Engineer: The target is ribosomal RNA small subunit methyltransferase I from Peptoniphilaceae, possibly just one domain of it.

Target sequence: MELQKSKIYVVPTPIGNLKDMTLRSLDVLKNVDVIYCEDTRNTSKLLNYYDIKTPLVSYHKHNEQSRSEEIIDKILLEHINCAVVSDAGMPSISDPGQILLEKAIDRDVDIEVLPGASAAITALVRSGFDSLQFAFLGFVPRKNSDKNKFYDQIKNATMTTIIYESVHRVEATVEELSEFLGDRKICVLRELTKIHESVIKGTCPEVMEMLKNETVKGEFVIVIDKLIEENEEIDVKEKLTELINDGISKKQAVKIVSDMYGLKKNDVYKESLEL

The starting design, a 94-residue minibinder: DDDDDEIDSALRQMADAAEEESRRRRRGSSSSSSRRNKDRAFRLLVRLIRAANRAQARANSSSSSSSSSSTREEYRRRAEELYEQILRLFARFR

The two are predicted to dock like this:
């Protein structure tokens, strides 16, 4: 298949099972002039498996500013096409390709993003948590000041949240999360798409206990259940009616419901007027 | 009697809920605010109110042979204690 020149192809790669490579992605990788990747060693394994000979050039966060301008100049001046891949999954998610794509858009370079494997989406579906709305927050930061902000985001998230963590930090991260999440459930997923895929679901203390028996390598995905807001959809009239029917004065019933559910007294009082 | 067992069980469950809510506040967890815990506390409160009302009704009944004034005074005392415990639990959820 003949590819367009002067174009960037964003190509997702498998997250653990080489058979998860799409047919169109294979055609693109075989036929572009160059492949830009994070780690040439990791990407070489994929290319060798599929007998792909296309040249590899590294592109990672440390050199992304200067490399991005060089790449765009080559595309426009030399009329080449290229593919951008990450170590696994969809490029630009938690990886250094974002600057290249931003600059390419600014300079009117044609971009095509191919569909493919995503660890975040696979983990979300496998977790069984509400998937209609979700947030992907990436890897847990290393600096403590950044960690606290990161964990506060998760604590207050009213949609399912997805984060990545390494095997060396996953136990510590679950322990740290336990201080923020209370009873909320999490799902820790290991070896997604592989024969020995492992899914551990429960509260943070329950998950910490189960993780002690994991002999592990690789990366983990953690999916965290959403926060349910306290005052969401409280039937104030029902609560007031129940108290009043049992002999509590209207004034005291308003105070009890307001204080117990953290509601504004005037709002609860307005509901009582119809009783 | 069945009312005494219900009151004792509900009081124990209220103490557990209050301690759980206090633990969540010390940890600073927003998830301690799950509606489920507050609904549970509300239902326990209603149970205590109903038990106090039955105890008050027994204390006010003078028609049957109250075999001992200490028995009637015990029901009045429990009703007062239950009302006070309800008011104190109410204050803890601010």
């Amino acid at each position: 298949m003949e590819l367009q020149k002067s174009k960037i192809y964003v190509v997702p790669t498998p997250i653990g099972n080489l058979k998860d490579m799409t047919l169109r992605s294979l055609d693109v990788l075989k036929n572009v002039d160059v492949i830009y990747c994070e780690d040439t060693r990791n990407t070489s394994k994929l290319l060798n498996y599929y007998d792909i000979k296309t040249p590899l050039v590294s592109y990672h966060k440390h050199n992304e500013q200067s490399r991005s301008e060089e790449i765009i100049d080559k595309i426009l001046l030399e009329h080449i096409n290229c593919a951008v891949v990450s170590d696994a999954g969809m490029p630009s998610i938690s990886d250094p390709g974002q600057i290249l794509l931003e600059k390419a858009i600014d300079r009117d370079v044609d971009i095509e993003v191919l569909p493919g494997a995503s660890a975040a989406i696979t983990a979300l579906v496998r977790s069984g948590f509400d998937s209609l709305q979700f947030a992907f927050l990436g890897f847990v930061p290393r600096k403590n000041s950044d960690k606290n902000k990161f964990y506060d985001q998760i604590k207050n998230a009213t949609m399912t949240t997805i984060i990545y963590e390494s095997v060396h930090r996953v136990e510590a991260t679950v322990e740290e999360l336990s201080e923020f999440l209370g009873d909320r459930k999490i799902c820790v997923l290991r070896e997604l798409t592989k024969i020995h895929e492992s899914v551990i679901k429960g509260t943070c203390p329950e998950v910490m206990e189960m993780l002690k028996n994991e002999t592990v390598k690789g990366e983990f995905v953690i999916v965290i259940d959403k926060l349910i807001e306290e005052n969401e959809e409280i039937d104030v009239k029902e609560k007031l009616t129940e108290l009043i029917n049992d002999g509590i004065s209207k004034k005291q019933a308003v105070k009890i419901v307001s204080d117990m559910y953290g509601l504004k007294k005037n709002d609860v009082y307005k509901e009582s007027l119809e009783l | 009697d069945d009312d005494d067992d219900e009151i004792d069980s509900a009081l124990r469950q209220m103490a557990d809920a209050a301690e759980e809510e206090s633990r969540r506040r010390r940890r600073g967890s927003s998830s301690s605010s799950s509606r489920r815990n507050k609904d549970r506390a509300f239902r326990l409160l209603v149970r205590l109110i109903r038990a106090a009302n039955r105890a008050q009704a027994r204390a006010n009944s003078s028609s049957s042979s109250s075999s001992s004034s200490s028995t009637r005074e015990e029901y009045r005392r429990r009703a007062e204690e239950l009302y006070e415990q309800i008011l104190r639990l109410f204050a803890r959820f601010r």

Where is the site?

Analyst: Mostly on helices near the target's C-terminus, where L243, I248, I256, M260 and Y261 offer hydrophobic surface among charged residues such as K239, E242, D246 and D259. An acidic loop around E230 lies alongside. All structures and outcomes here are computed predictions, untested by experiment.

Engineer: The binder's loop residue S31 only grazes target D183. Would S31R be a gain or a loss for binding?

Analyst: Neither, in the prediction. R31 just brushes target E230, and binder F93 loses its packing against target M260. The arginine forms no salt bridge, which may be why it adds nothing. The starting design remains the running best.

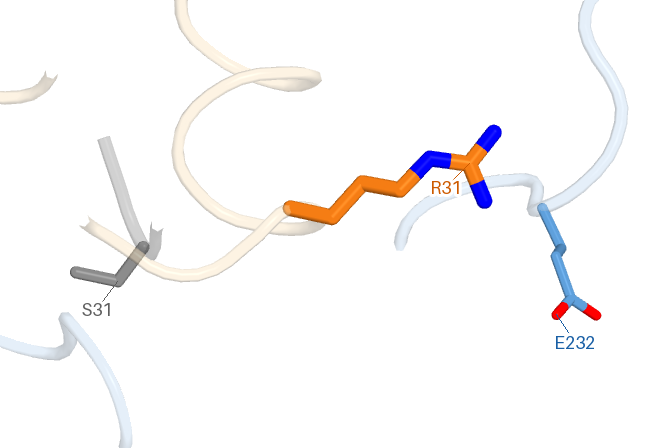
Close-up of S31R, with the old side chain in gray, the new one in orange and target E232 in blue. Throughout, dashed lines are the polar contacts of just the one model drawn; the discussion ignores those that don't recur across predictions.

Engineer: F42, in binder helix 2, rests against target K239, L243, M260 and Y261. Assess whether F42E is likely to gain or lose affinity.

Analyst: It is predicted to lose a great deal, so F42 stays. The variant has no reliable placement on the target. Probably a charged carboxylate cannot replace an aromatic ring in this largely hydrophobic patch.

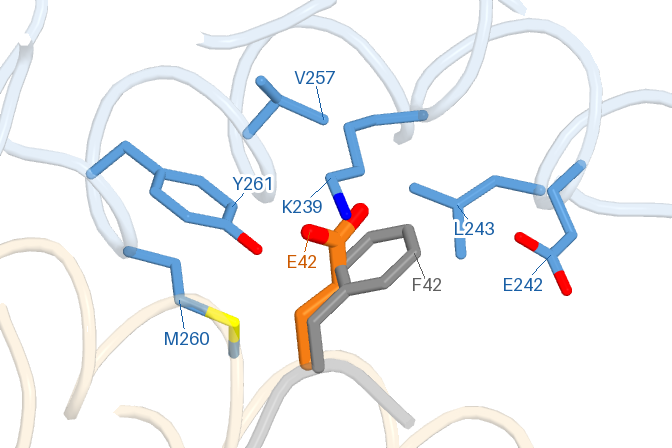
F42E laid onto the earlier pose, with target K239, E242, L243, V257, M260 and Y261.

Engineer: K38, in the same helix, lies against target E230 and Y261 and forms a salt bridge with E230. Does the binder bind better with K38F?

Analyst: No, it is modelled as far worse and is dropped. No dependable pose emerges. The rigid, bulky ring may fit poorly beside the target's acidic loop.

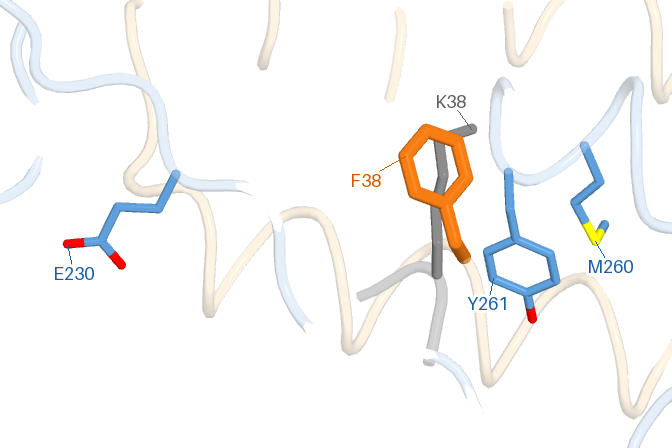
K38F, shown with target E230, M260 and Y261.

Engineer: L45, in binder helix 2, makes only faint contact with target I256 and M260. Is L45I a stronger binder than the running best?

Analyst: No, it is predicted to be weaker, so leucine stays. I45 grazes only target I256, while binder K38 gains packing with target M260, and binder I49 with target D246. These contacts don't explain the loss, though a beta-branched side chain may suit the helix less well.

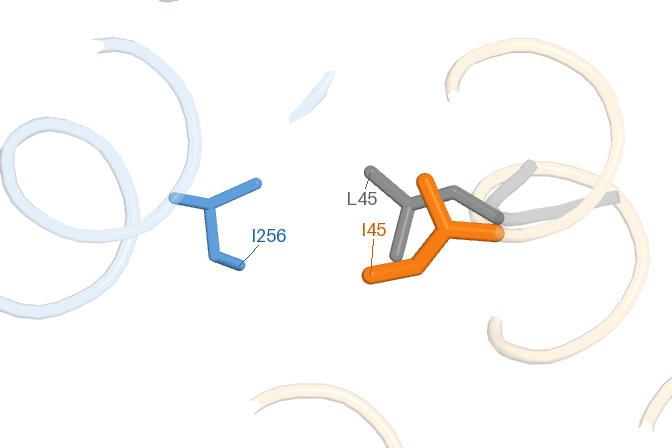
L45I, shown with target I256.

Engineer: S32, at the start of binder helix 2, skims target E230. Would S32K be a gain or a loss?

Analyst: Neither, as computed, and it isn't kept. K32 still only skims E230. Opposite charges presumably offer little when they meet so loosely.

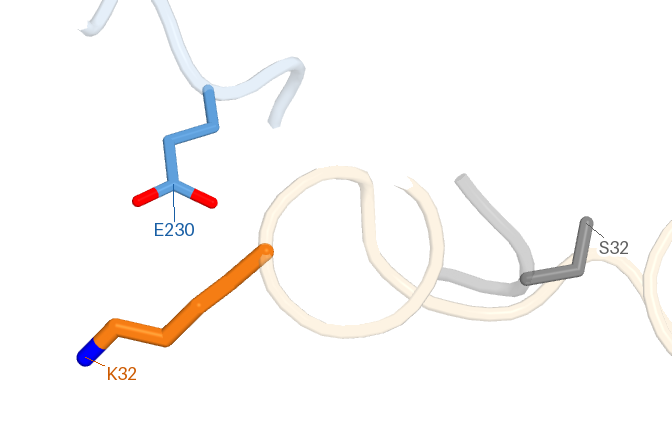
S32K, shown with target E230.

Engineer: Back to binder F42, set against target K239, L243, M260 and Y261. Is F42H likely to gain or lose affinity?

Analyst: A large loss is expected, with no trustworthy pose, so the running best stands. Histidine keeps a ring but is smaller and more polar, suggesting that this patch needs hydrophobic bulk as well as a flat shape.

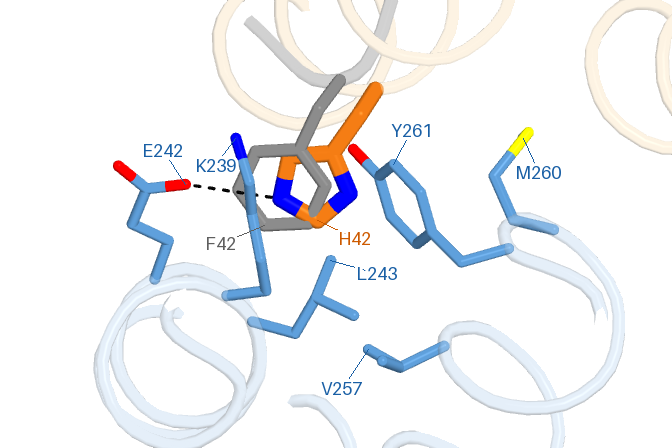
F42H, shown with target K239, E242, L243, V257, M260 and Y261.

Engineer: S33, in binder helix 2, has no lasting contact with the target. Does the design bind better with S33G?

Analyst: No, predicted binding is about the same, and serine stays. G33 makes no consistent contact either, although the pose shifts and binder F93 stops packing against target M260. This side chain seems to matter little.

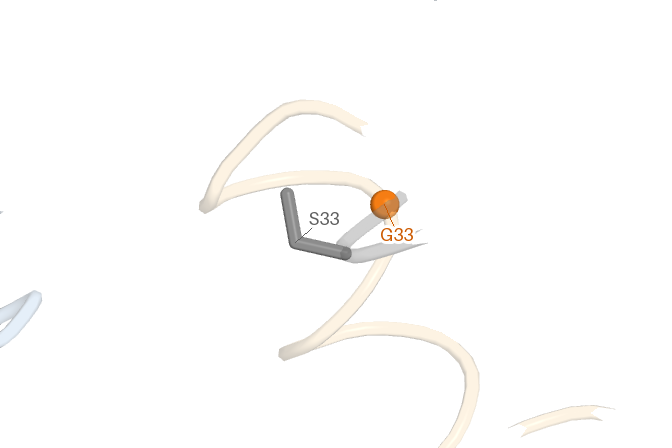
S33G, with no target residue near enough to draw.

Engineer: Binder K38 still has its salt bridge to target E230 and its packing against E230 and Y261. Is K38Q a stronger binder than the running best?

Analyst: Yes, it is predicted to be stronger and becomes the running best. Q38 keeps the packing against Y261 and gives up E230. The pose shifts: R25 in binder helix 1 now hydrogen-bonds to the backbone of target D259 and M260, and binder L45 settles against M260. Glutamine may let the binder seat itself better. Since the salt bridge is dispensable, the trouble with K38F probably lies in the ring itself.

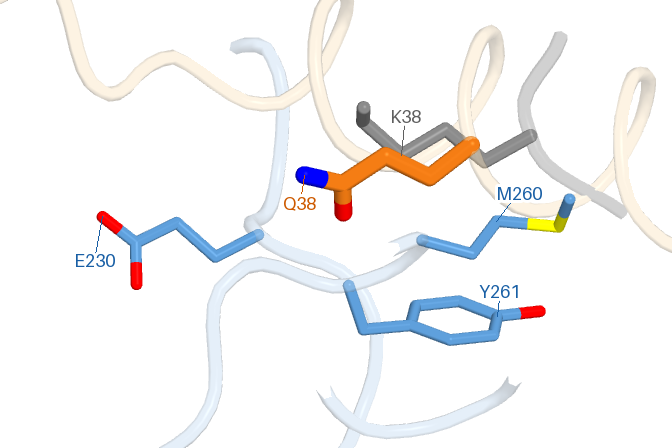
K38Q, shown with target E230, M260 and Y261.

Engineer: With K38Q carried forward, F93 in binder helix 3 leans on target M260. Would F93V be a gain or a loss?

Analyst: A predicted loss, so it is set aside. V93 has no stable target contact, and binder R25 loses its hydrogen bond to the M260 backbone. Binder L45 gains packing with target I256, and binder F90 with M260, apparently without compensating. Valine is probably too short to reach.

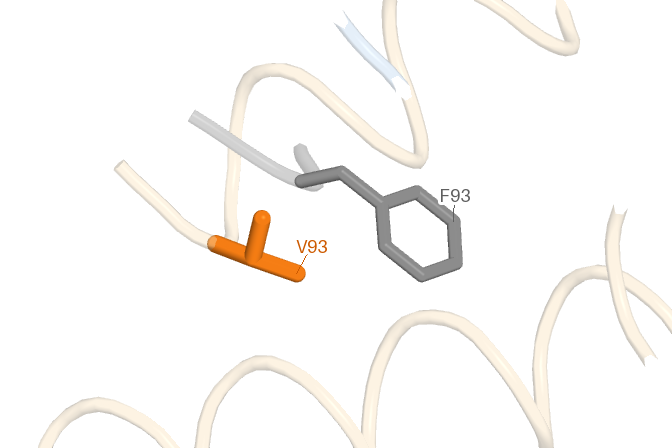
F93V, with no target residue near enough to draw.

Engineer: R36, in binder helix 2, makes no persistent target contact in this design. Assess whether R36E is likely to gain or lose affinity.

Analyst: Likely neither; modelled affinity holds, and arginine stays. E36 doesn't engage the target either, which may be why reversing the charge is tolerated.

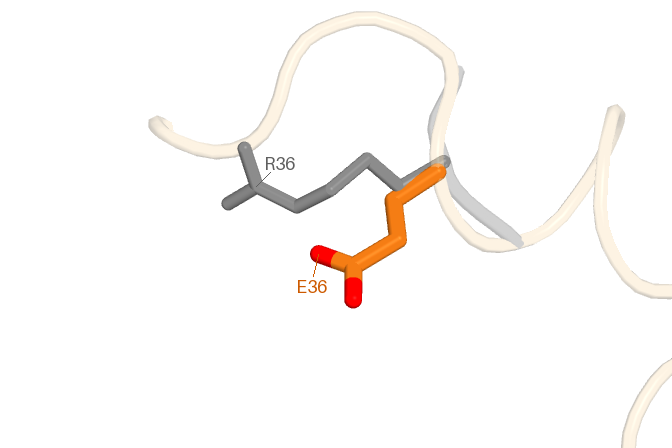
R36E, with no target residue near enough to draw.

Engineer: Binder F42 is the ring that meets target K239, L243, M260 and Y261 in the starting design. Does the running best bind better with F42D?

Analyst: No, the prediction is far worse, with no convincing pose, and F42 is retained. Aspartate is short and charged. Together with glutamate and histidine, it points to a need for a large nonpolar side chain here.

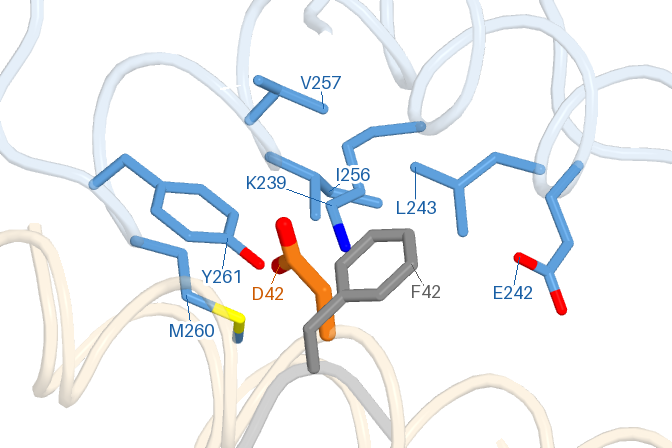
F42D laid onto the earlier pose, with target K239, E242, L243, I256, V257, M260 and Y261.

Engineer: Binder F93 sits against target M260. Is F93N a stronger binder than the running best?

Analyst: No, it is computed to be weaker and isn't adopted. N93 holds no regular target contact. As with valine, binder F90 picks up M260 while binder R25 loses its bond to that residue's backbone. Smaller residues fall short whether polar or nonpolar, so the ring's reach probably matters.

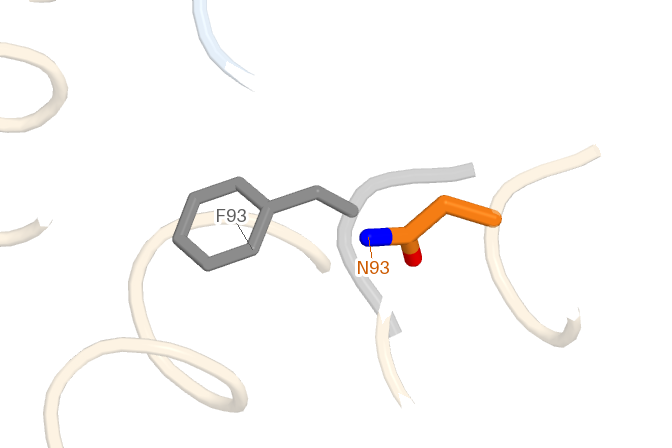
F93N, with no target residue near enough to draw.

Engineer: Binder S32, in helix 2, now lightly brushes target E229 and E230. Would S32A be a gain or a loss?

Analyst: Neither one is predicted, so serine stays. A32 makes only glancing contact with target I228. With lysine also neutral, this position looks peripheral.

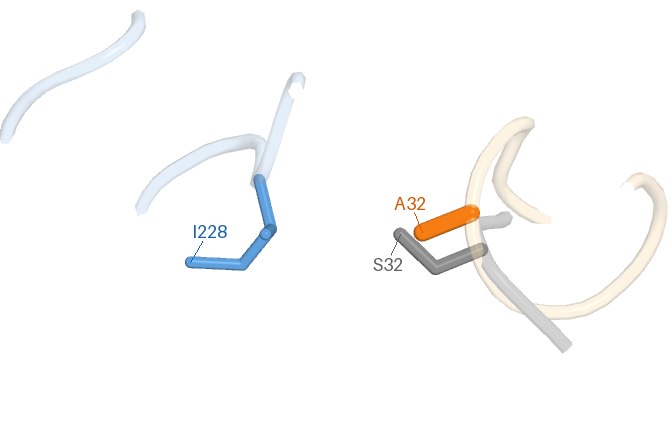
S32A, shown with target I228.

Engineer: F90, in binder helix 3, lies across target K255, I256 and D259. Is F90T likely to gain or lose affinity?

Analyst: It is expected to gain, and becomes the running best. T90 nestles against target I256 and M260. Binder M14, L87 and R94 gain packing with target M260, Q252 and D259 respectively, while binder F42 loses its packing with M260. The smaller side chain may let neighboring parts of the binder come closer.

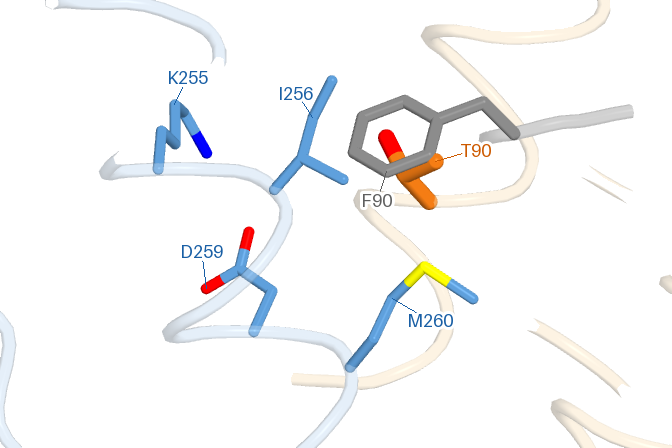
F90T, shown with target K255, I256, D259 and M260.

Engineer: Which design is best overall?

Analyst: The one carrying K38Q and F90T. It is predicted to bind far better than the start, and its interface is modelled with confidence.

Its sequence: DDDDDEIDSALRQMADAAEEESRRRRRGSSSSSSRRNQDRAFRLLVRLIRAANRAQARANSSSSSSSSSSTREEYRRRAEELYEQILRLTARFR

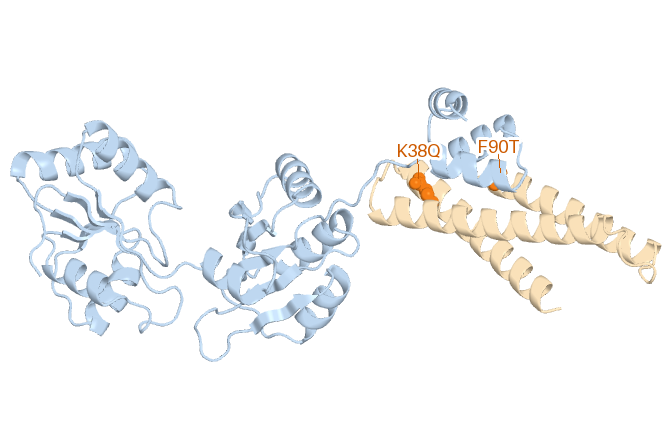
The whole final complex, with the target pale blue, the binder pale orange and the side chains changed by K38Q and F90T as orange spheres.

Engineer: What does this target want from a binder?

Analyst: The predictions favor a hydrophobic center: binder F42 against target K239, L243 and Y261, and binder L45 and F93 against target M260. Beside it, they prefer neutral, polar glutamine at binder position 38, against target Y261, and compact threonine at 90, against target I256 and M260.

Polar contacts surround that center, though no mutation tests these directly. Binder R25 bonds to the backbone of target D259 and M260, binder D39 bonds to target Y261, and binder R50 forms salt bridges with target E242 and D246.

In the binder, the predictions argue against acidic residues or histidine at 42, phenylalanine at 38, isoleucine at 45 and smaller side chains at 93. The mutations at 31, 32, 33 and 36 make little difference, although R36 does pair with target D183 in the final design. Bulk is best judged position by position: the predictions favor large rings at 42 and 93, and a smaller side chain at 90.